# Interface replacements in a nanobody designed against adenosylcobinamide kinase

Target, adenosylcobinamide kinase from Bacillota: MVLVIGGTGSGKLDYVKSLGYSQEEIADGLIDGRSVVYHLQNIVFDDPDRAPELLDVLLEKEVVVCDEVGSGIIPLSARERQAREATGRLCIQLAKHASRVVRLVCGIPTVIKG

Starting nanobody, numbered sequentially along the chain: QVQLQESGGGLVQAGGSLRLSCAASGNTSSILFMGWYRQAPGKEREFVAGIGNIRSKYADSVKGRFTISRDNAKNTVYLQMNSLKPEDTAVYYCAAYLLSDKKEYWGQGTQVTVSS

In silico complex, binder last:
């Protein structure tokens, strides 16, 4: 499994497509039979309490794409805060087990693991 | 494992509406996402709409016309299809992704035909 991370609008989707994945292979904001999971942070927001249970499923995917969780000063709801924390913890576990971790900054991919 | 039963398909004139239902039985507590997919003749199966715990997701081609909803008491997911167009003609499949099985299960499909 390859983990792709970066800020909103950092070029993550274009990077995944450059790896040879078509739009039809990308599950956006949900988990189904498709091989690429995009917007993982939105899946966690859907049910933050279930986030640790997603690890084994996500490790079987080819690519998992997630926004980096910022430490901004903007007030968040309790659910948004819970989801942000759960996303961060899940991404730590994903990165630990991933064969590769790629970070996007301004459209530039950097391999930070693998 | 789950079994999925679709209903509500049929023939409708362009501009009309249909409501599809998908009843789930079996290990329904393990369902992470449910959704609707469609396959027109000679085309690949494509995502239409999906629903998780509190979030819904739609393909761009159906946004604003289709609404997915869920009745947890009945383990049933609905697809309300409004402003139907001839290009919506397809077999519509219900699918459920089960966390415990790490697997997607499919219904047998229901035909939707939109005449001009």

All structures and binding outcomes described here were computed predictions rather than measurements.

## CDR2 and CDR3 contacts

Round 1 introduced N53D+Y97V into the binder. Asn53 had hydrogen-bonded with target Asp46 and touched Asp47, while Tyr97 had rested on target Ile31, Asp32 and Val57. The variant was predicted to bind far worse than the parent sequence, the best design up to that point. No reliable pose emerged. Repulsion between neighboring carboxylates and loss of the aromatic ring were both plausible causes.

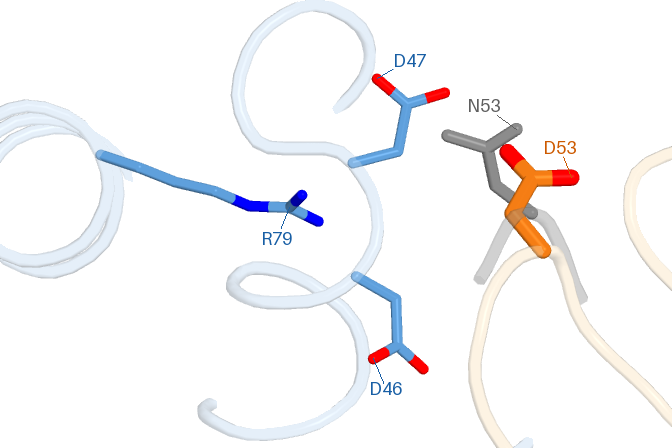
N53D is shown near target Asp46, Asp47 and Arg79, with the old side chain gray, the new one orange and target residues blue. Here and below, any dashes link polar atoms that lie close in one sampled model; the description keeps to bonds found in a majority of the models.

Round 2 tested K57Y+E104T. Lys57 had formed a salt bridge with target Asp28, and Glu104 had hydrogen-bonded to the backbone of target Gly33, beside the like-charged Asp32. The pair was expected to lower affinity greatly. Tyr57 lay against target Gly29, Thr104 only grazed target Asp32, and binder Arg55 lost its bonds to the backbone of target Gly29 and Asn42. Polar contacts thus seemed to suffer in both loops.

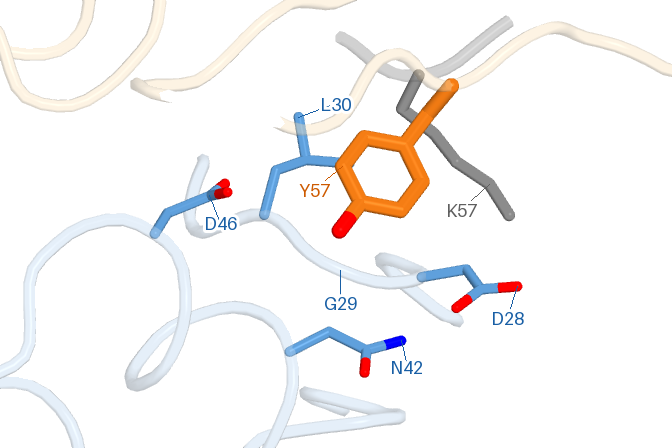
K57Y is shown with target Asp28, Gly29 and Leu30.

Round 3 combined L32N+Y97N. Leu32 had contacted target Ile31 and Leu54, and Tyr97 had covered target Ile31, Asp32 and Val57. The modelled hold on the target loosened sharply, and the binder could not be placed with confidence. Small polar amides were probably poor partners for this largely hydrophobic patch.

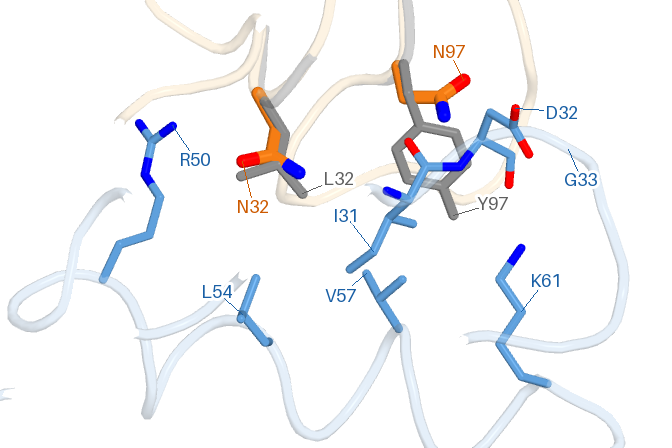
L32N+Y97N is overlaid on the parent pose, near target Ile31, Leu54 and Val57.

Round 4 examined Y97N+L99A, replacing the same tyrosine along with Leu99, which had touched target Arg50, Glu53 and Val57. In predicted binding, this variant fell far short of the parent sequence. The binder adopted another pose, with Asn97 against target Lys17, Ser22 and Gln23, and Ala99 just reaching target Asp14. The move suggested that the larger CDR3 side chains had helped to specify the original site.

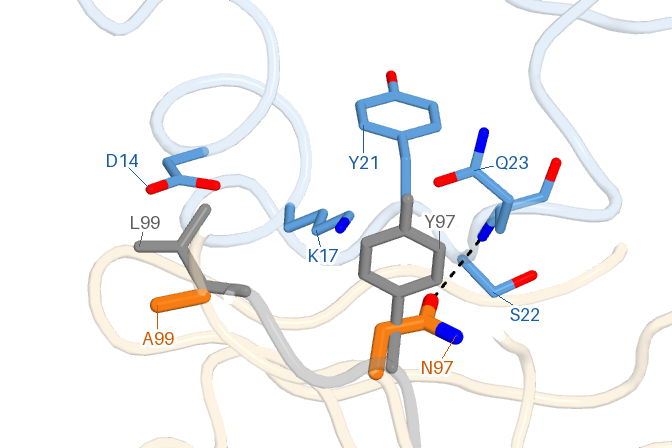
Y97N+L99A is shown near target Asp14, Lys17, Ser22 and Gln23, with the parent overlaid on the variant's pose.

## The surface around target Leu30, Ile31 and Asp46

Round 5 made the single replacement F33W in CDR1, where Phe33 had sat against target Leu30, Ile31 and Ile43. The resulting binder was predicted to adhere less well than the parent sequence. Trp33 kept the contact with target Leu30 and hydrogen-bonded to the Ile31 backbone, but no longer packed against Ile31 or Ile43. The indole may have been too bulky for this site.

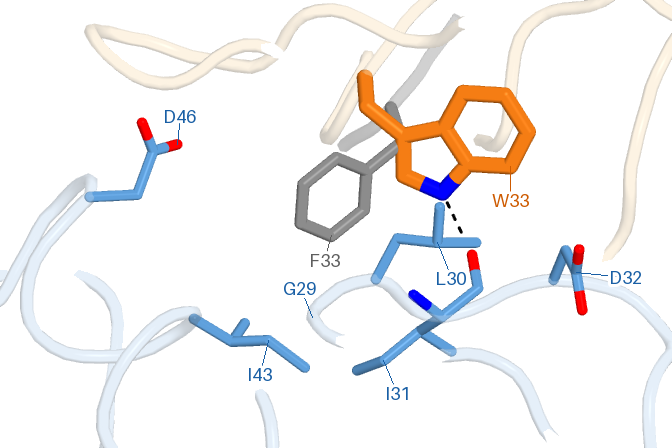
F33W is shown with target Leu30, Ile31 and Ile43.

Round 6 tested L32F+K102P. Leu32 had touched target Ile31 and Leu54, while Lys102 had lain along target Asp56 and Val57 and formed a salt bridge with Glu60. A large drop in affinity was predicted, and no dependable pose was obtained. Proline removed a complementary charge and might have distorted CDR3, although crowding by phenylalanine could also have contributed.

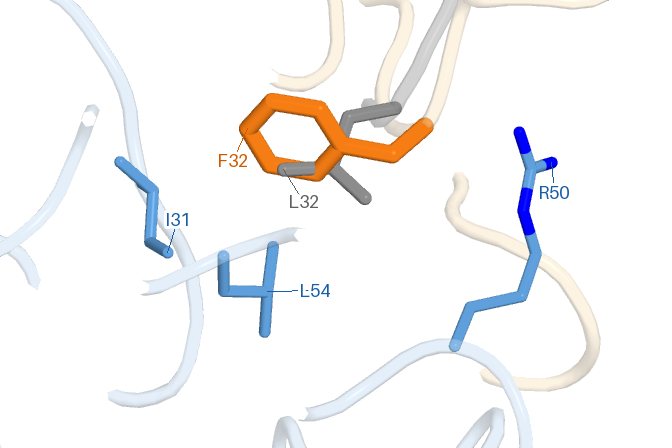
L32F is shown with target Ile31, Arg50 and Leu54.

Round 7 introduced R55L+Y97F. Arg55 had hydrogen-bonded with target Gly29, Asn42 and Asp46, and Tyr97 had contacted target Ile31, Asp32 and Val57. The computed hold on the target tightened, and this variant became the parent sequence. Leu55 kept its packing and backbone hydrogen bond with target Asp46, while Phe97 preserved the ring's contacts. The arginine charge and tyrosine hydroxyl appeared dispensable, but the contacts did not explain the gain.

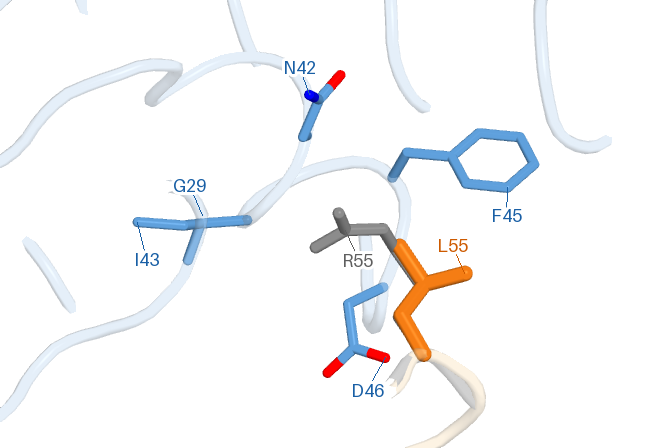
R55L is shown with target Gly29, Asn42 and Asp46.

Round 8 examined G52Q+K57S in CDR2. Gly52 had scarcely reached target Asp46, whereas Lys57 had paired with target Asp28 and touched Gly29 and Leu30. The variant was predicted to underperform the parent sequence by a wide margin. Both new residues contacted target Leu30, with Gln52 bonding to the backbone of target Ile31 and Ser57 to that of target Asp28. Binder Phe33, however, lost target Ile43, suggesting that glutamine and the ring competed for space.

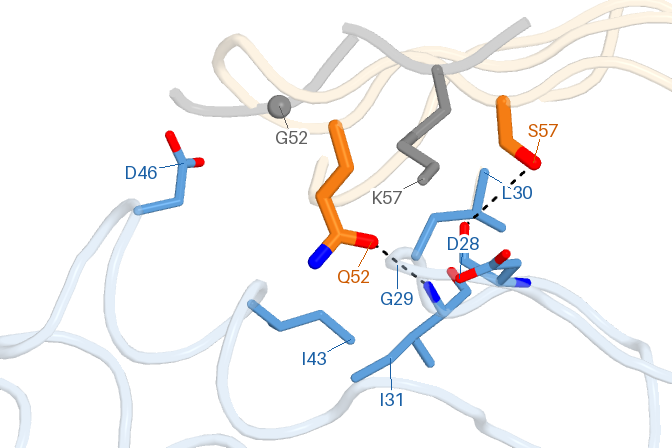
G52Q+K57S is shown with target Asp28, Leu30 and Ile31.

Round 9 combined F33W+I54F. Phe33 had rested on target Leu30, Ile31 and Ile43, and Ile54 on target Asp46 and Arg79. This binder was predicted to attach far less well than the parent sequence. Trp33 again bonded to the backbone of target Ile31 and lost Ile43, while Phe54 stopped packing against target Asp46. Added bulk in both loops probably impaired the fit.

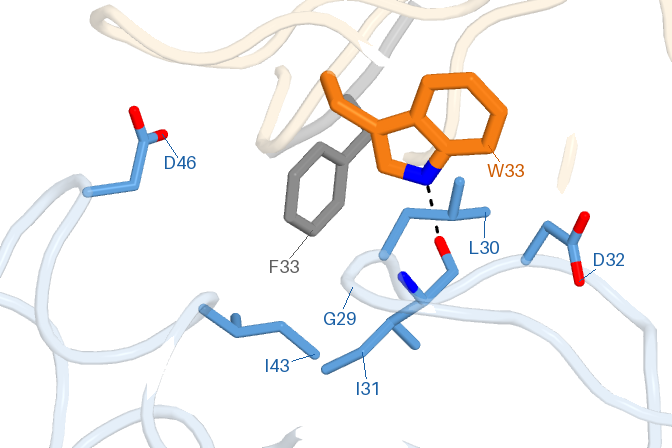
F33W is shown with target Leu30, Ile31, Asp32 and Ile43.

Round 10 tested F33T alone, replacing the same ring over target Leu30, Ile31 and Ile43. The replacement was expected to raise affinity and was carried forward. Thr33 touched target Leu30 and hydrogen-bonded to the Ile31 backbone. Binder Leu32 gained contact with target Arg50, and binder Phe97 and Glu104 packed against target Gly33, although binder Ile54 lost its packing. Since tryptophan had also bonded to that backbone, threonine's advantage probably lay in its small size, which could let neighboring residues settle closer.

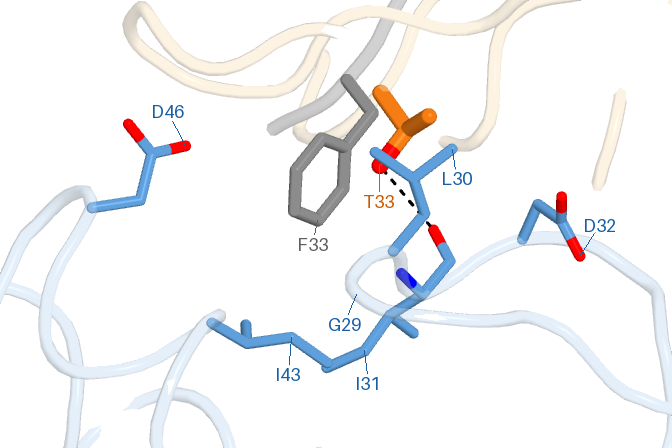
F33T is shown with target Leu30, Ile31 and Ile43.

Round 11 introduced G52Q+I54N. Gly52 had only brushed target Leu30 and Asp46, and the backbone of Ile54 had bonded to target Asp46. The predicted grip strengthened, and both replacements entered the parent sequence. Gln52 lay against target Leu30 and bonded to the Ile31 backbone, whereas Asn54 made little contact. Binder Leu55 reached target Ile43, and the backbone of binder Phe47 bonded to target Glu24. Binder Thr33 may have left room for glutamine that was lacking in round 8, although the accompanying replacement also differed.

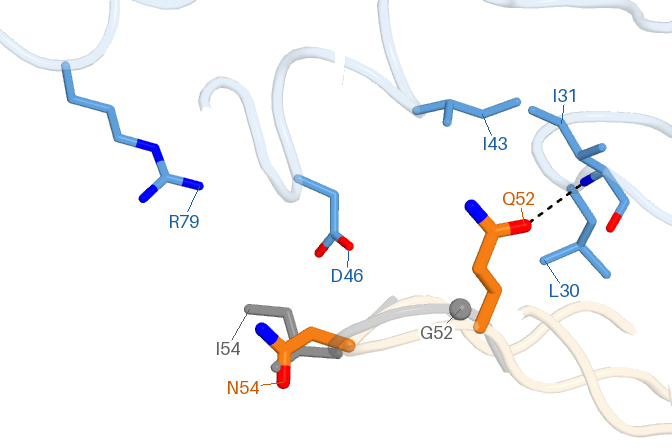
G52Q+I54N is shown with target Leu30, Ile31 and Asp46.

## The acidic residues of the target

Round 12 examined N53I+K102L. Asn53 had hydrogen-bonded to target Asp46, and Lys102 had touched target Val57 and paired with Glu60. The variant trailed the parent sequence greatly in computed binding. Ile53 shifted to target Asp47 and Arg50, while Leu102 retained only target Val57. Each replacement removed a polar partner from a target carboxylate, so either could have accounted for the loss.

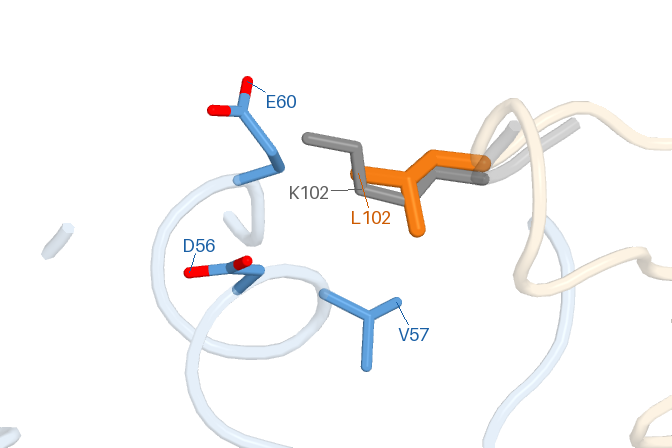
K102L is shown with target Asp56, Val57 and Glu60.

Round 13 tested K102L+E104Y. Lys102 had supplied the salt bridge to target Glu60, and Glu104 had bonded to the backbone of target Gly33, close to Asp32. The binder bearing both was predicted to bind far more weakly than the parent sequence. Tyr104 kept that bond and added one to target Asp32, but Leu102 could only rest against target Val57 and Glu60. As in round 12, the salt bridge disappeared, along with a bond from binder Tyr37 to target Arg34. This implicated K102L without isolating it.

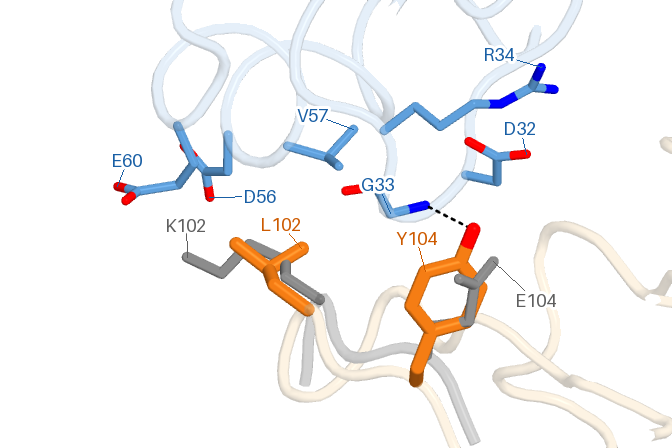
K102L+E104Y is shown with target Asp32, Gly33, Val57 and Glu60.

Round 14 combined Q52I+E104Q. Gln52 had touched target Leu30 and bonded to the Ile31 backbone, while Glu104 had bonded to target Gly33 near Asp32. The pair was expected to leave affinity about the same and was not adopted. Ile52 kept the packing without the hydrogen bond, and Gln104 kept its bond without the like-charge encounter. A loss and a gain may have cancelled, or both changes may have mattered little.

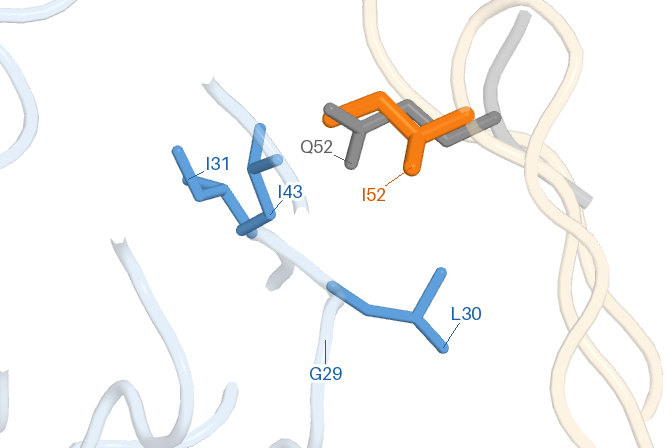
Q52I is shown with target Gly29, Leu30, Ile31 and Ile43.

## CDR1 and CDR2 packing

Round 15 made the replacement L32A, where Leu32 had contacted target Ile31, Arg50 and Leu54. The modelled hold on the target weakened. Ala32 maintained no consistent contact, suggesting that a methyl group was too short to reach this hydrophobic surface.

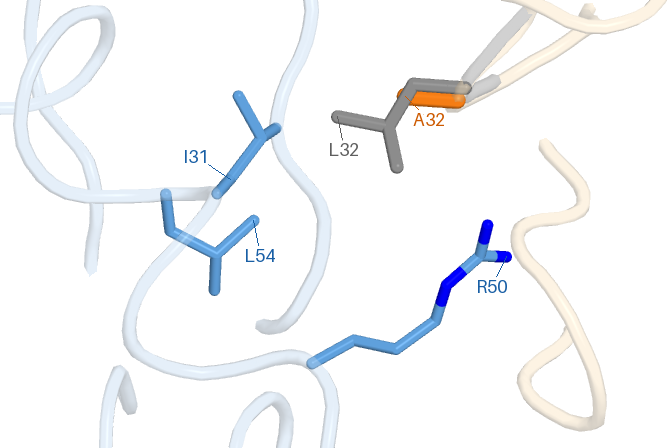
L32A is shown with target Ile31, Arg50 and Leu54.

Round 16 tested K57S alone. In this parent sequence, Lys57 had rested on target Gly29 and Leu30 without its earlier salt bridge. The variant roughly matched the parent in predicted binding and was not carried forward. Ser57 touched target Leu30 and bonded to the Asp28 backbone. Lysine therefore seemed unnecessary here, consistent with crowding by glutamine having contributed to the loss in round 8.

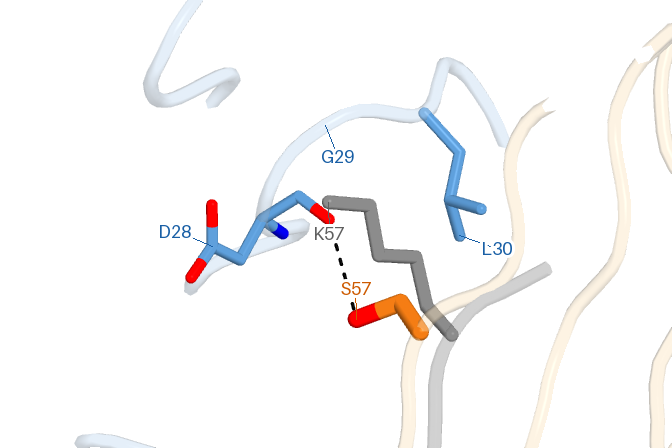
K57S is shown with target Asp28, Gly29 and Leu30.

Round 17 introduced G50H+L55T. Gly50 had made only marginal contact with target Leu30, and Leu55 had lain against target Ile43 and Asp46. This binder was predicted to adhere far worse than the parent sequence. His50 met target Leu30, and Thr55 bonded to target Asp46 but lost Ile43. Framework hydrogen bonds to target Arg34 and Glu24 also disappeared. Added bulk at position 50, reduced hydrophobic contact at 55, or both may have been responsible.

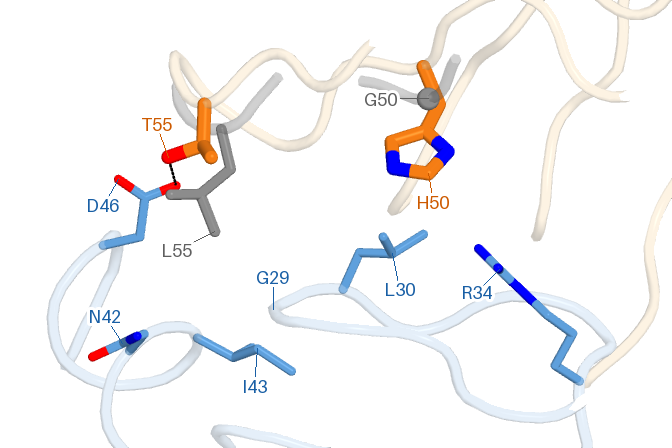
G50H+L55T is shown with target Leu30, Arg34, Ile43 and Asp46.

## The whole interface

The best design carried F33T+G52Q+I54N+R55L+Y97F and was predicted to bind far better than the starting nanobody.

Its sequence was: QVQLQESGGGLVQAGGSLRLSCAASGNTSSILTMGWYRQAPGKEREFVAGIQNNLSKYADSVKGRFTISRDNAKNTVYLQMNSLKPEDTAVYYCAAFLLSDKKEYWGQGTQVTVSS

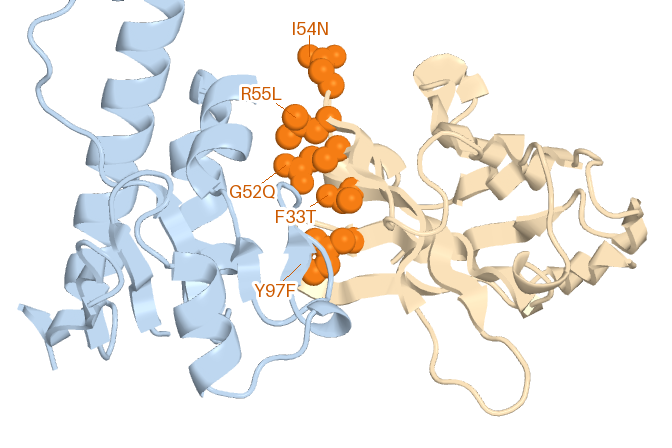
The whole final complex is shown with the target pale blue, the binder pale orange and the side chains that differ from the start as orange spheres.

The predictions favored a binder that covered target Leu30, Ile31, Ile43, Leu54 and Val57 with nonpolar side chains, namely Leu32, Phe47, Leu55 and Leu99, and an aromatic ring at position 97. Of these, only Leu32 was tested alone. At binder position 33, a small residue able to hydrogen-bond to the backbone of target Ile31 was preferred, and Gln52 was accommodated alongside it. The target's charged residues appeared to call for polar partners: binder Asn53 for target Asp46, binder Lys102 for target Glu60, and binder Tyr37 for target Asp32 and Arg34. Serine was tolerated at binder position 57, as was the pair Q52I+E104Q.

The predictions disfavored tryptophan at binder position 33 and alanine at 32. Paired replacements also argued against removing the ring at 97, Asn53 or the positive charge at 102, and against combining G50H with L55T. A new hydrogen bond did not by itself ensure better predicted binding when the surrounding fit suffered.